# Nanobody variants against a SinR family protein

The target is a SinR family protein: MTVYSISYDLHDPGQDYEELHEEIKDFGAWWHHLESTWLVDTSSTASKIVDELSPHLDSNDELLVTRLSGSWASWGINDSGNDWLHEHL

The starting nanobody, numbered sequentially along its chain, is: EVQLVESGGGVVQPGGSLRLSCAASGFSISDYGMYWYRQAAGIERELIASIGHRGRTNYVDSVKGRFTISRDNSENTMYLQMNSLRAEDTGLYYCAALDARLLRPDGPDYWGQGTLVTVSS

A model of the two together, with the target as the first chain:
Amino acid sequence: MTVYSISYDLHDPGQDYEELHEEIKDFGAWWHHLESTWLVDTSSTASKIVDELSPHLDSNDELLVTRLSGSWASWGINDSGNDWLHEHL
Amino acid sequence: EVQLVESGGGVVQPGGSLRLSCAASGFSISDYGMYWYRQAAGIERELIASIGHRGRTNYVDSVKGRFTISRDNSENTMYLQMNSLRAEDTGLYYCAALDARLLRPDGPDYWGQGTLVTVSS
């Protein structure tokens, strides 16, 4: 299993992105302690994540999926957020 | 009362099979991501398989192709079918559940007590 960072800019603030969130959470154990960034621990691939999430985006939205190397540091993340990083990275 | 109860552990020969169950009570697993962790002696427990609330499955490389996670929401139960068992699969197997309606969880909401799997000749 591999941890990916999922980052997005969503440009329709009145749109309900609930399905985007539900699909992200379905990819695996998830982390969401930043507004526009999720981490997921999954056996999927970056391209597959983009393919599965993009139907829930508008043409003006942006999405980036990046594989994490496991080196990390944080500022201002709570204990449970940091515990997740220790367990999964 | 909310509970996760694992069952199906036991002693098996190398190459054998076991099917673990994780029965939930006091809540519906349909809104939950479900997880299997394994803990070998002297090691921190590790996530080995997961199944999302919409059915997406994940496996660590060491079990991929040998273990199959599944869920039956109507029986409120998750399963782990373990085939081609090896000595290194010996350990305590825990299930855990995480509420997928939450955006920012503090880790799994519920944990089972664990069921012991021993693979020995």

All structures and binding effects described here are computed estimates, and it would take experiments to confirm them.

## The CDR2 and CDR3 loops

The first step, G52N+L102Q, is computed to be strongly unfavorable relative to the starting design. Binder G52 in CDR2 only grazes target D26, and binder L102 in CDR3 makes marginal contact with target K25 and W30. With polar amides at both positions, the nanobody can no longer be placed reliably on the target. There are no new contacts to interpret, and the loss cannot be assigned to either mutation alone. The starting design remains the current lead.

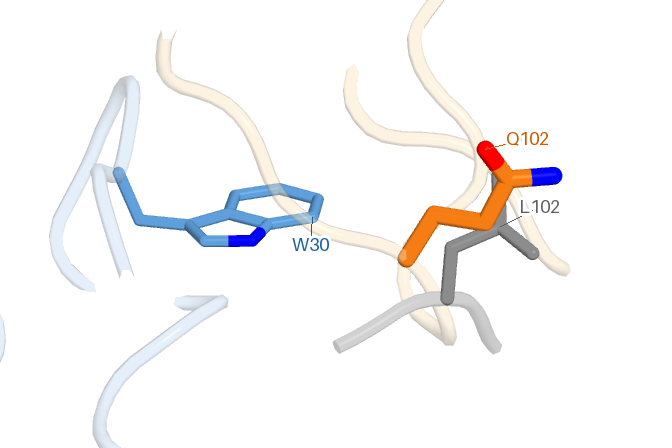
L102Q is laid onto the starting pose near target W30, with the old side chain in gray, the new one in orange and the target in blue. Dashes in these pictures mark polar contacts in a single prediction; some don't hold up in repeat predictions, and the text doesn't count them.

Next comes P105S in CDR3, which is computed to be unfavorable. The proline rests against target W30, and serine keeps that contact while adding a backbone hydrogen bond to target H33. Other contacts appear too, including a salt bridge from binder R56 to target D26, so the contacts do not explain the decline. Losing proline's restraint on the loop may carry a cost. The lead keeps P105 at this step.

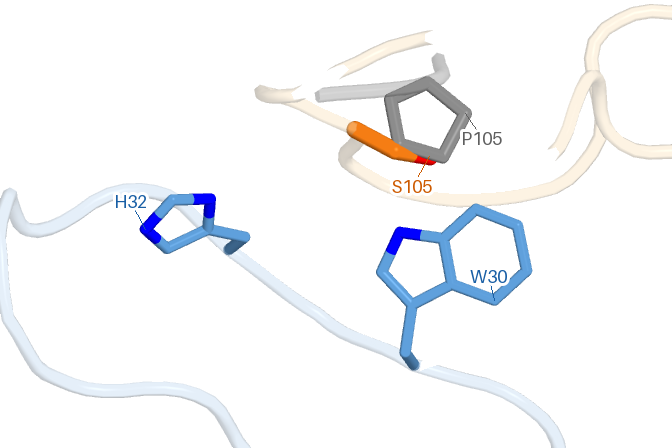
P105S is shown with target W30 and H32.

Y59A, at the end of CDR2, is computed to be favorable. Tyrosine and alanine both sit at the fringe of the interface, just brushing target M1 and S43. The one added contact lies elsewhere, a salt bridge between binder R56 and target D26. Removing the ring may let CDR2 settle differently, but the same bridge appears with the unfavorable P105S, so it is a weak explanation. The Y59A variant becomes the current lead.

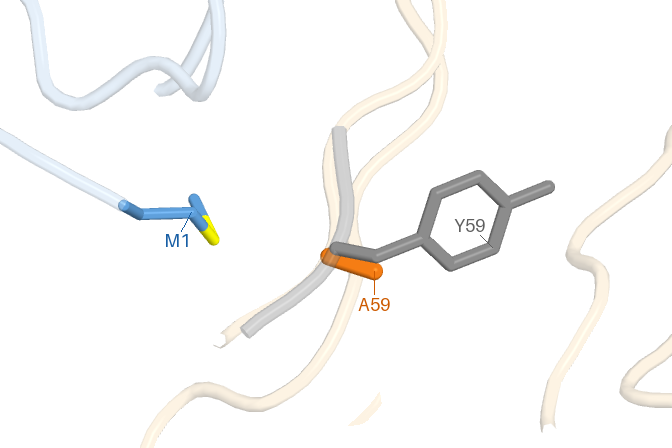
Y59A is shown beside target M1.

For the neighboring mutation N58H, the computed effect is strongly unfavorable. Binder N58 fits against target M1, T42 and S43, hydrogen bonding to T42 and S43 and to the backbone of target F27 and S43. The histidine variant yields no trustworthy pose. A compact amide can donate and accept hydrogen bonds in several directions, and a larger ring probably cannot reproduce that geometry here. N58 stays.

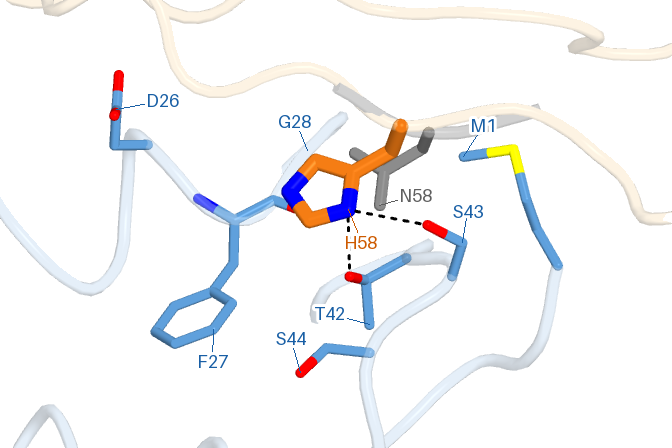
N58H is shown among target M1, D26, F27, G28, T42, S43 and S44.

## CDR3 at target W30

The step L98Q+P105S is computed to be strongly favorable. Binder L98 offers target W30 only nonpolar contact, whereas glutamine keeps the packing and hydrogen bonds to both the tryptophan's side chain and its backbone. Binder S105 also lies against W30 and forms a main-chain hydrogen bond with the backbone of target H32. In the framework, binder Y37 switches its hydrogen bond from target E87 to H88, and binder R45 gains a salt bridge to E87. Binder R56 loses a salt bridge to target E23, and binder L103 loses a backbone hydrogen bond to W30.

Since P105S alone is unfavorable in the starting design, the glutamine's hydrogen bonds are a plausible source of the gain. However, L98Q is not tested alone, and the two mutations may depend on each other. Both join Y59A in the current lead.

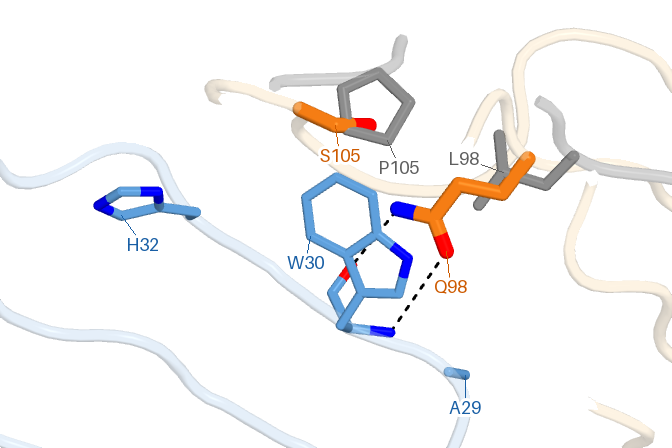
L98Q+P105S is shown with target A29, W30 and H32.

## CDR2 along the acidic helix and nearby residues

N58T is computed to be unfavorable against this lead. Threonine still touches target M1 and T42 but makes none of the asparagine's hydrogen bonds. Farther along the loop, binder H53 loses its packing against target K25 and D26, and binder G55 loses its backbone hydrogen bond to D26. New contacts from binder Y35 to target G28 and from binder R56 to target E23 apparently do not compensate. Together with N58H, this suggests that the site needs asparagine's particular reach and shape as well as its polarity. The mutation is dropped.

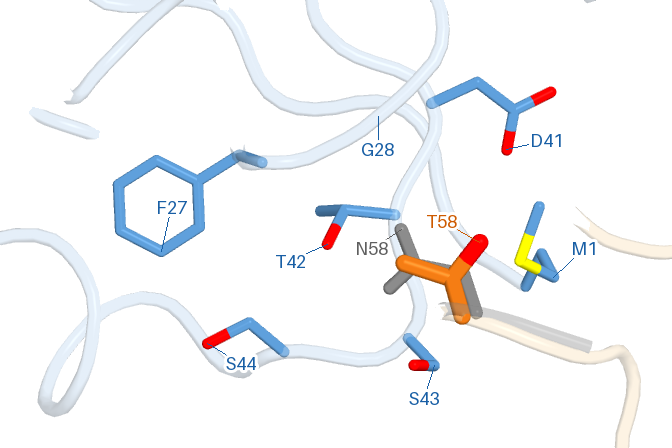
N58T is shown with target M1, F27, G28, D41, T42, S43 and S44.

With R54Y, the prediction is strongly unfavorable. Binder R54 forms salt bridges with E19 and E23 on the target helix, lies along target E22 and D26, and makes a backbone hydrogen bond to D26. The tyrosine variant has no dependable placement. Tyrosine supplies bulk and a hydroxyl but no positive charge, which is probably what this cluster of carboxylates calls for. The lead retains R54.

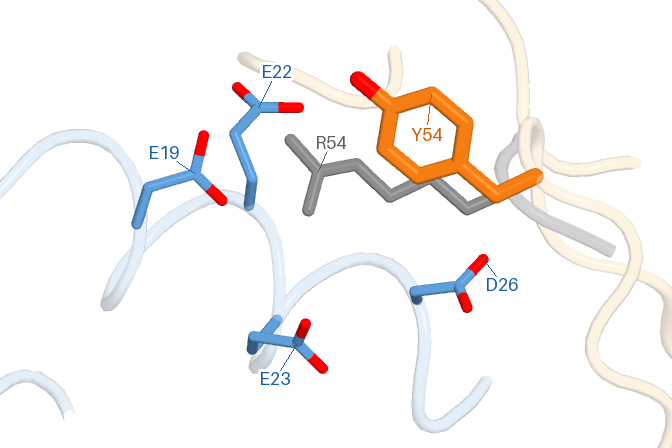
R54Y is overlaid on the lead's pose beside target E19, E22, E23 and D26.

A59Y+R101D comes out as neutral in the computation. The restored tyrosine at binder position 59 again only skims target M1 and S43. In CDR3, aspartate at 101 has as little contact with target K25 as arginine does, so the charge reversal creates no salt bridge. Given the earlier benefit of Y59A, either the two mutations offset each other or position 59 matters less in this background. The current lead keeps A59 and R101.

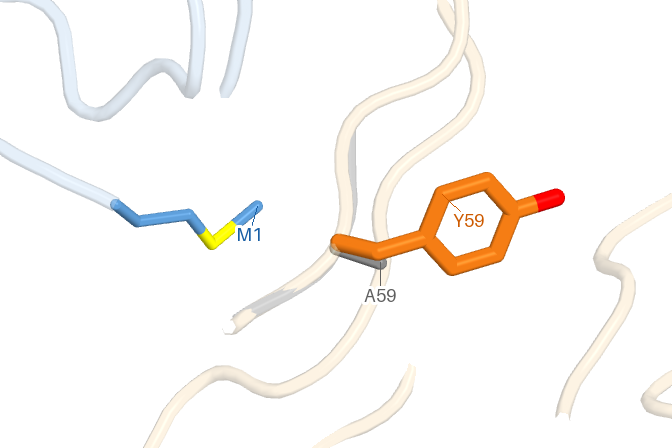
A59Y is shown next to target M1.

The pair G52H+R56K is computed to be strongly unfavorable. In the lead, binder G52 is just within reach of target D26, while binder R56 lies across target D26 and F27 and pairs with target E52, despite the like charge of target K48 nearby. No reliable pose emerges for the variant. Histidine could crowd the loop, or the shorter lysine could fit less well even though it keeps the charge. This step cannot separate those possibilities, and neither mutation is kept.

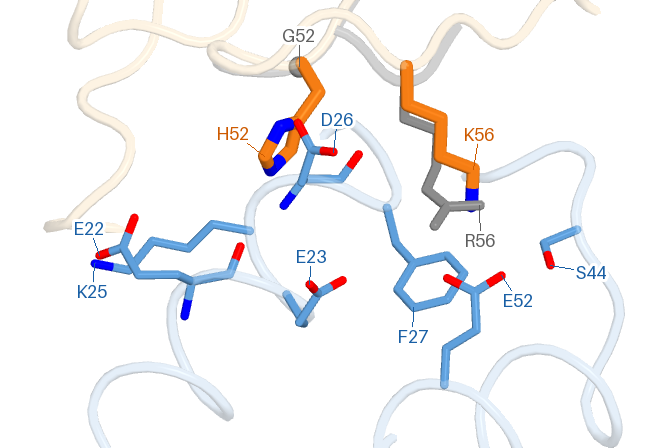
G52H+R56K is laid onto the lead's pose with target E22, E23, K25, D26, F27, S44 and E52.

At binder position 54, R54H is computed to be strongly unfavorable. Where arginine bridges to target E19 and E23, histidine leaves the modelled complex too uncertain to read. Histidine is shorter and mostly uncharged at neutral pH. Both ring substitutions therefore point to the same inference, that this acidic patch favors a long, positively charged side chain. R54 stays in place.

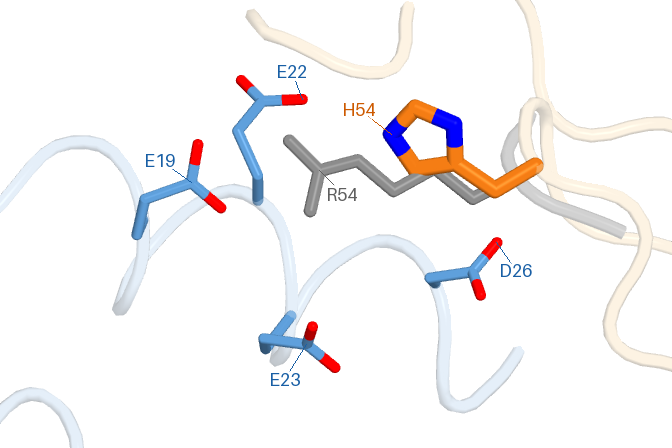
R54H is superimposed on the lead's pose near target E19, E22, E23 and D26.

## CDR3 at target H32 to E35

The computed effect of R104Y is favorable. Binder R104 rests on target H32 and hydrogen bonds to the backbone of target H33. Tyrosine gives up that bond but spreads its packing across target H32, H33 and E35, while binder D106 loses its own packing against H33. A broad aromatic ring seems to cover this histidine-rich surface better than a flexible, charged chain does. The same substitution is strongly unfavorable at position 54, where arginine has salt bridges to lose. R104Y is carried into the current lead.

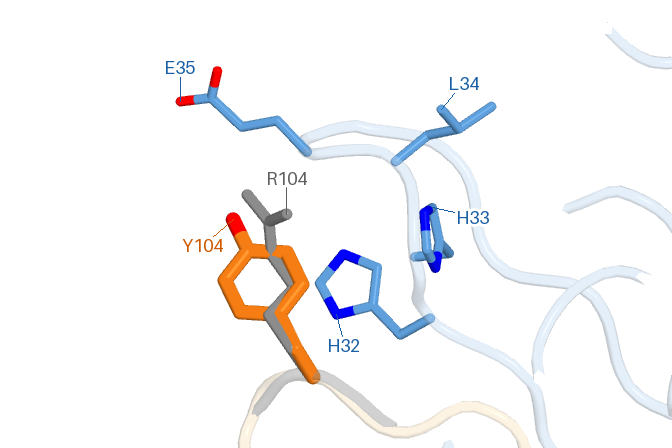
R104Y is shown against target H32, H33, L34 and E35.

## Small residues in CDR2

S50D is computed to be strongly unfavorable. Binder S50 lightly touches target M1, G28 and A29, and aspartate keeps those marginal contacts while also approaching target D41. Binder G55 loses its backbone hydrogen bond to target D26, although binder R56 gains a salt bridge there. These modest shifts hardly account for so large a penalty. A likelier cause is the placement of a carboxylate near another acid, with no positive partner on the target. The lead keeps serine.

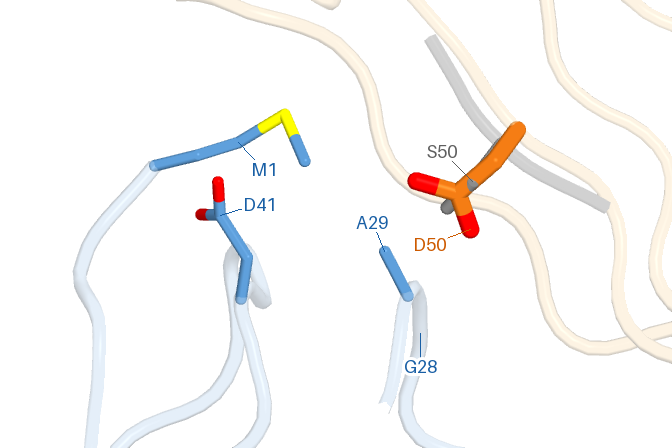
S50D is shown with target M1, G28, A29 and D41.

For G55H, the computed result is neutral. Binder G55 makes a backbone hydrogen bond to target D26, while histidine loses that bond and is left with only faint contact. The added ring probably points away from the interface, where it neither helps nor clashes. This also suggests that losing the G55 bond is not by itself what hurts N58T or S50D. The current lead is unchanged.

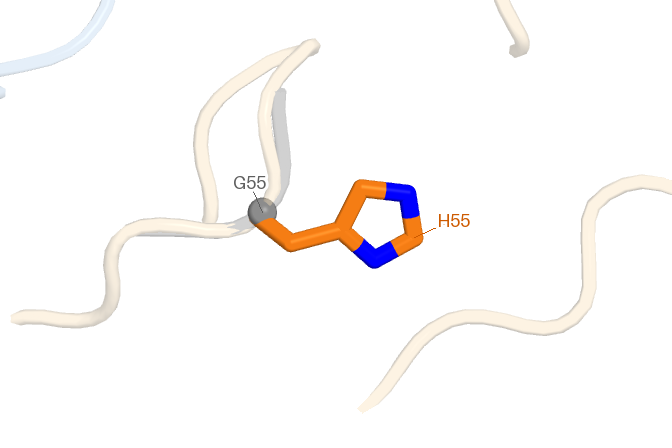
G55H is shown on its own, with no target residue close enough to draw.

## Side chains near target H32 and D26

Y104F is computed to make essentially no difference. Phenylalanine covers target H32, H33 and E35 just as tyrosine does, and elsewhere binder R56 picks up a salt bridge to target E23. The hydroxyl appears dispensable, which supports ring packing as the reason for the benefit of R104Y. Tyrosine remains in the lead.

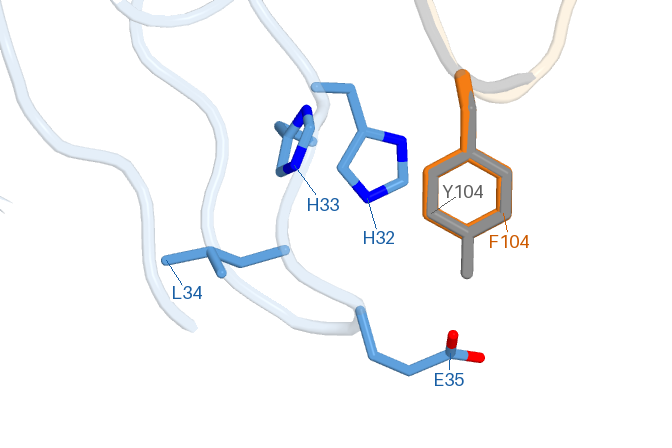
Y104F is shown beside target H32, H33, L34 and E35.

The prediction for R56L is neutral. Leucine loses the salt bridge to target E52, but it preserves the packing against target D26 and F27 and makes a backbone hydrogen bond to D26. The useful part of binder R56 may thus be its hydrocarbon stem more than its charge. That tolerance casts some suspicion on G52H in the earlier G52H+R56K pair, without settling the matter. The lead keeps R56.

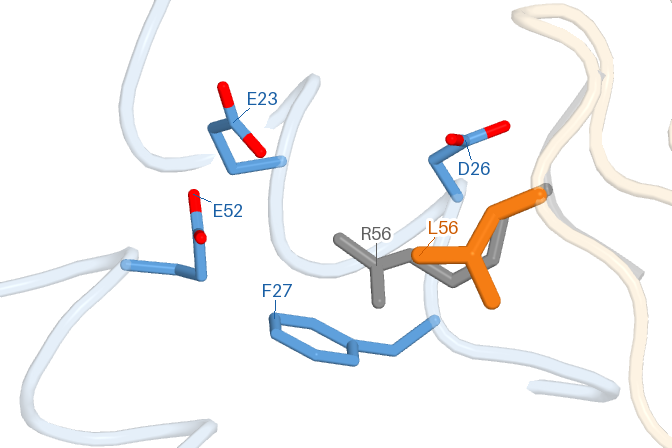
R56L is shown with target E23, D26, F27 and E52.

G52Q is computed to be neutral. Where glycine scarcely reaches target D26, glutamine packs against target D26 and G28 and hydrogen bonds to the backbone of target K25 and G28. Binder R54 adds a salt bridge to target E22, and binder R56 adds polar contacts with D26. In exchange, binder H53, R54 and G55 all lose their backbone hydrogen bonds to D26, so the gains and losses may simply cancel. Position 52 can evidently hold a sizeable side chain, and size alone cannot explain the results for the pairs containing G52N or G52H. Glycine is retained.

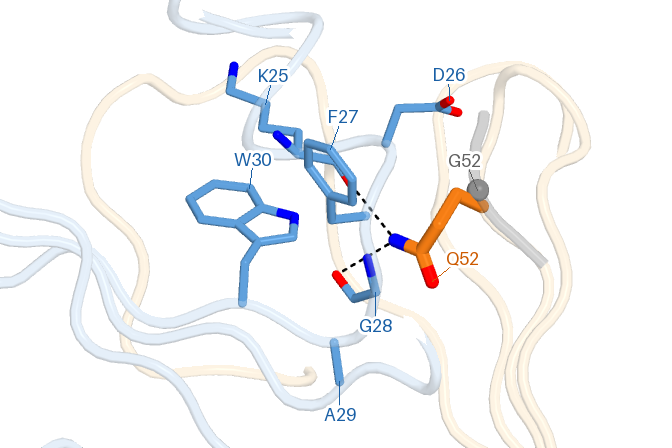
G52Q is shown among target K25, D26, F27, G28, A29 and W30.

## The interface as a whole

The best design in the series carries Y59A+L98Q+P105S+R104Y. This combination is computed to be strongly favorable relative to the start, and its interface is predicted with confidence.

Its sequence is: EVQLVESGGGVVQPGGSLRLSCAASGFSISDYGMYWYRQAAGIERELIASIGHRGRTNAVDSVKGRFTISRDNSENTMYLQMNSLRAEDTGLYYCAAQDARLLYSDGPDYWGQGTLVTVSS

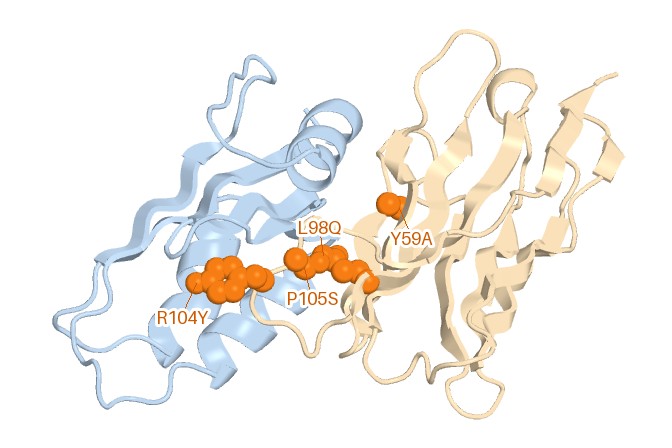
The final complex is shown with the target in pale blue, the binder in pale orange and the side chains that differ from the start as orange spheres.

In CDR2, the predictions favor arginine at binder position 54, reaching target E19 and E23, and asparagine at 58, hydrogen bonding around target F27, T42 and S43. Position 56 accepts arginine or leucine against target D26 and F27, and position 55 tolerates histidine. Alanine at 59 is favored in the starting background, for reasons the contacts leave unclear.

In CDR3, they favor Q98 together with S105 around target W30 and H32, plus an aromatic ring at 104, either tyrosine or phenylalanine, over target H32, H33 and E35. Binder framework residues Y37 and R45 extend the modelled interface to target E87 and H88, although no step tests them directly.

The predictions argue against tyrosine or histidine at binder position 54, histidine or threonine at 58, aspartate at 50 near target D41, and P105S on its own. They also disfavor the pairs G52N+L102Q and G52H+R56K. An added hydrogen bond is no guarantee of a predicted gain on this target, so weigh each new contact against the ones it displaces.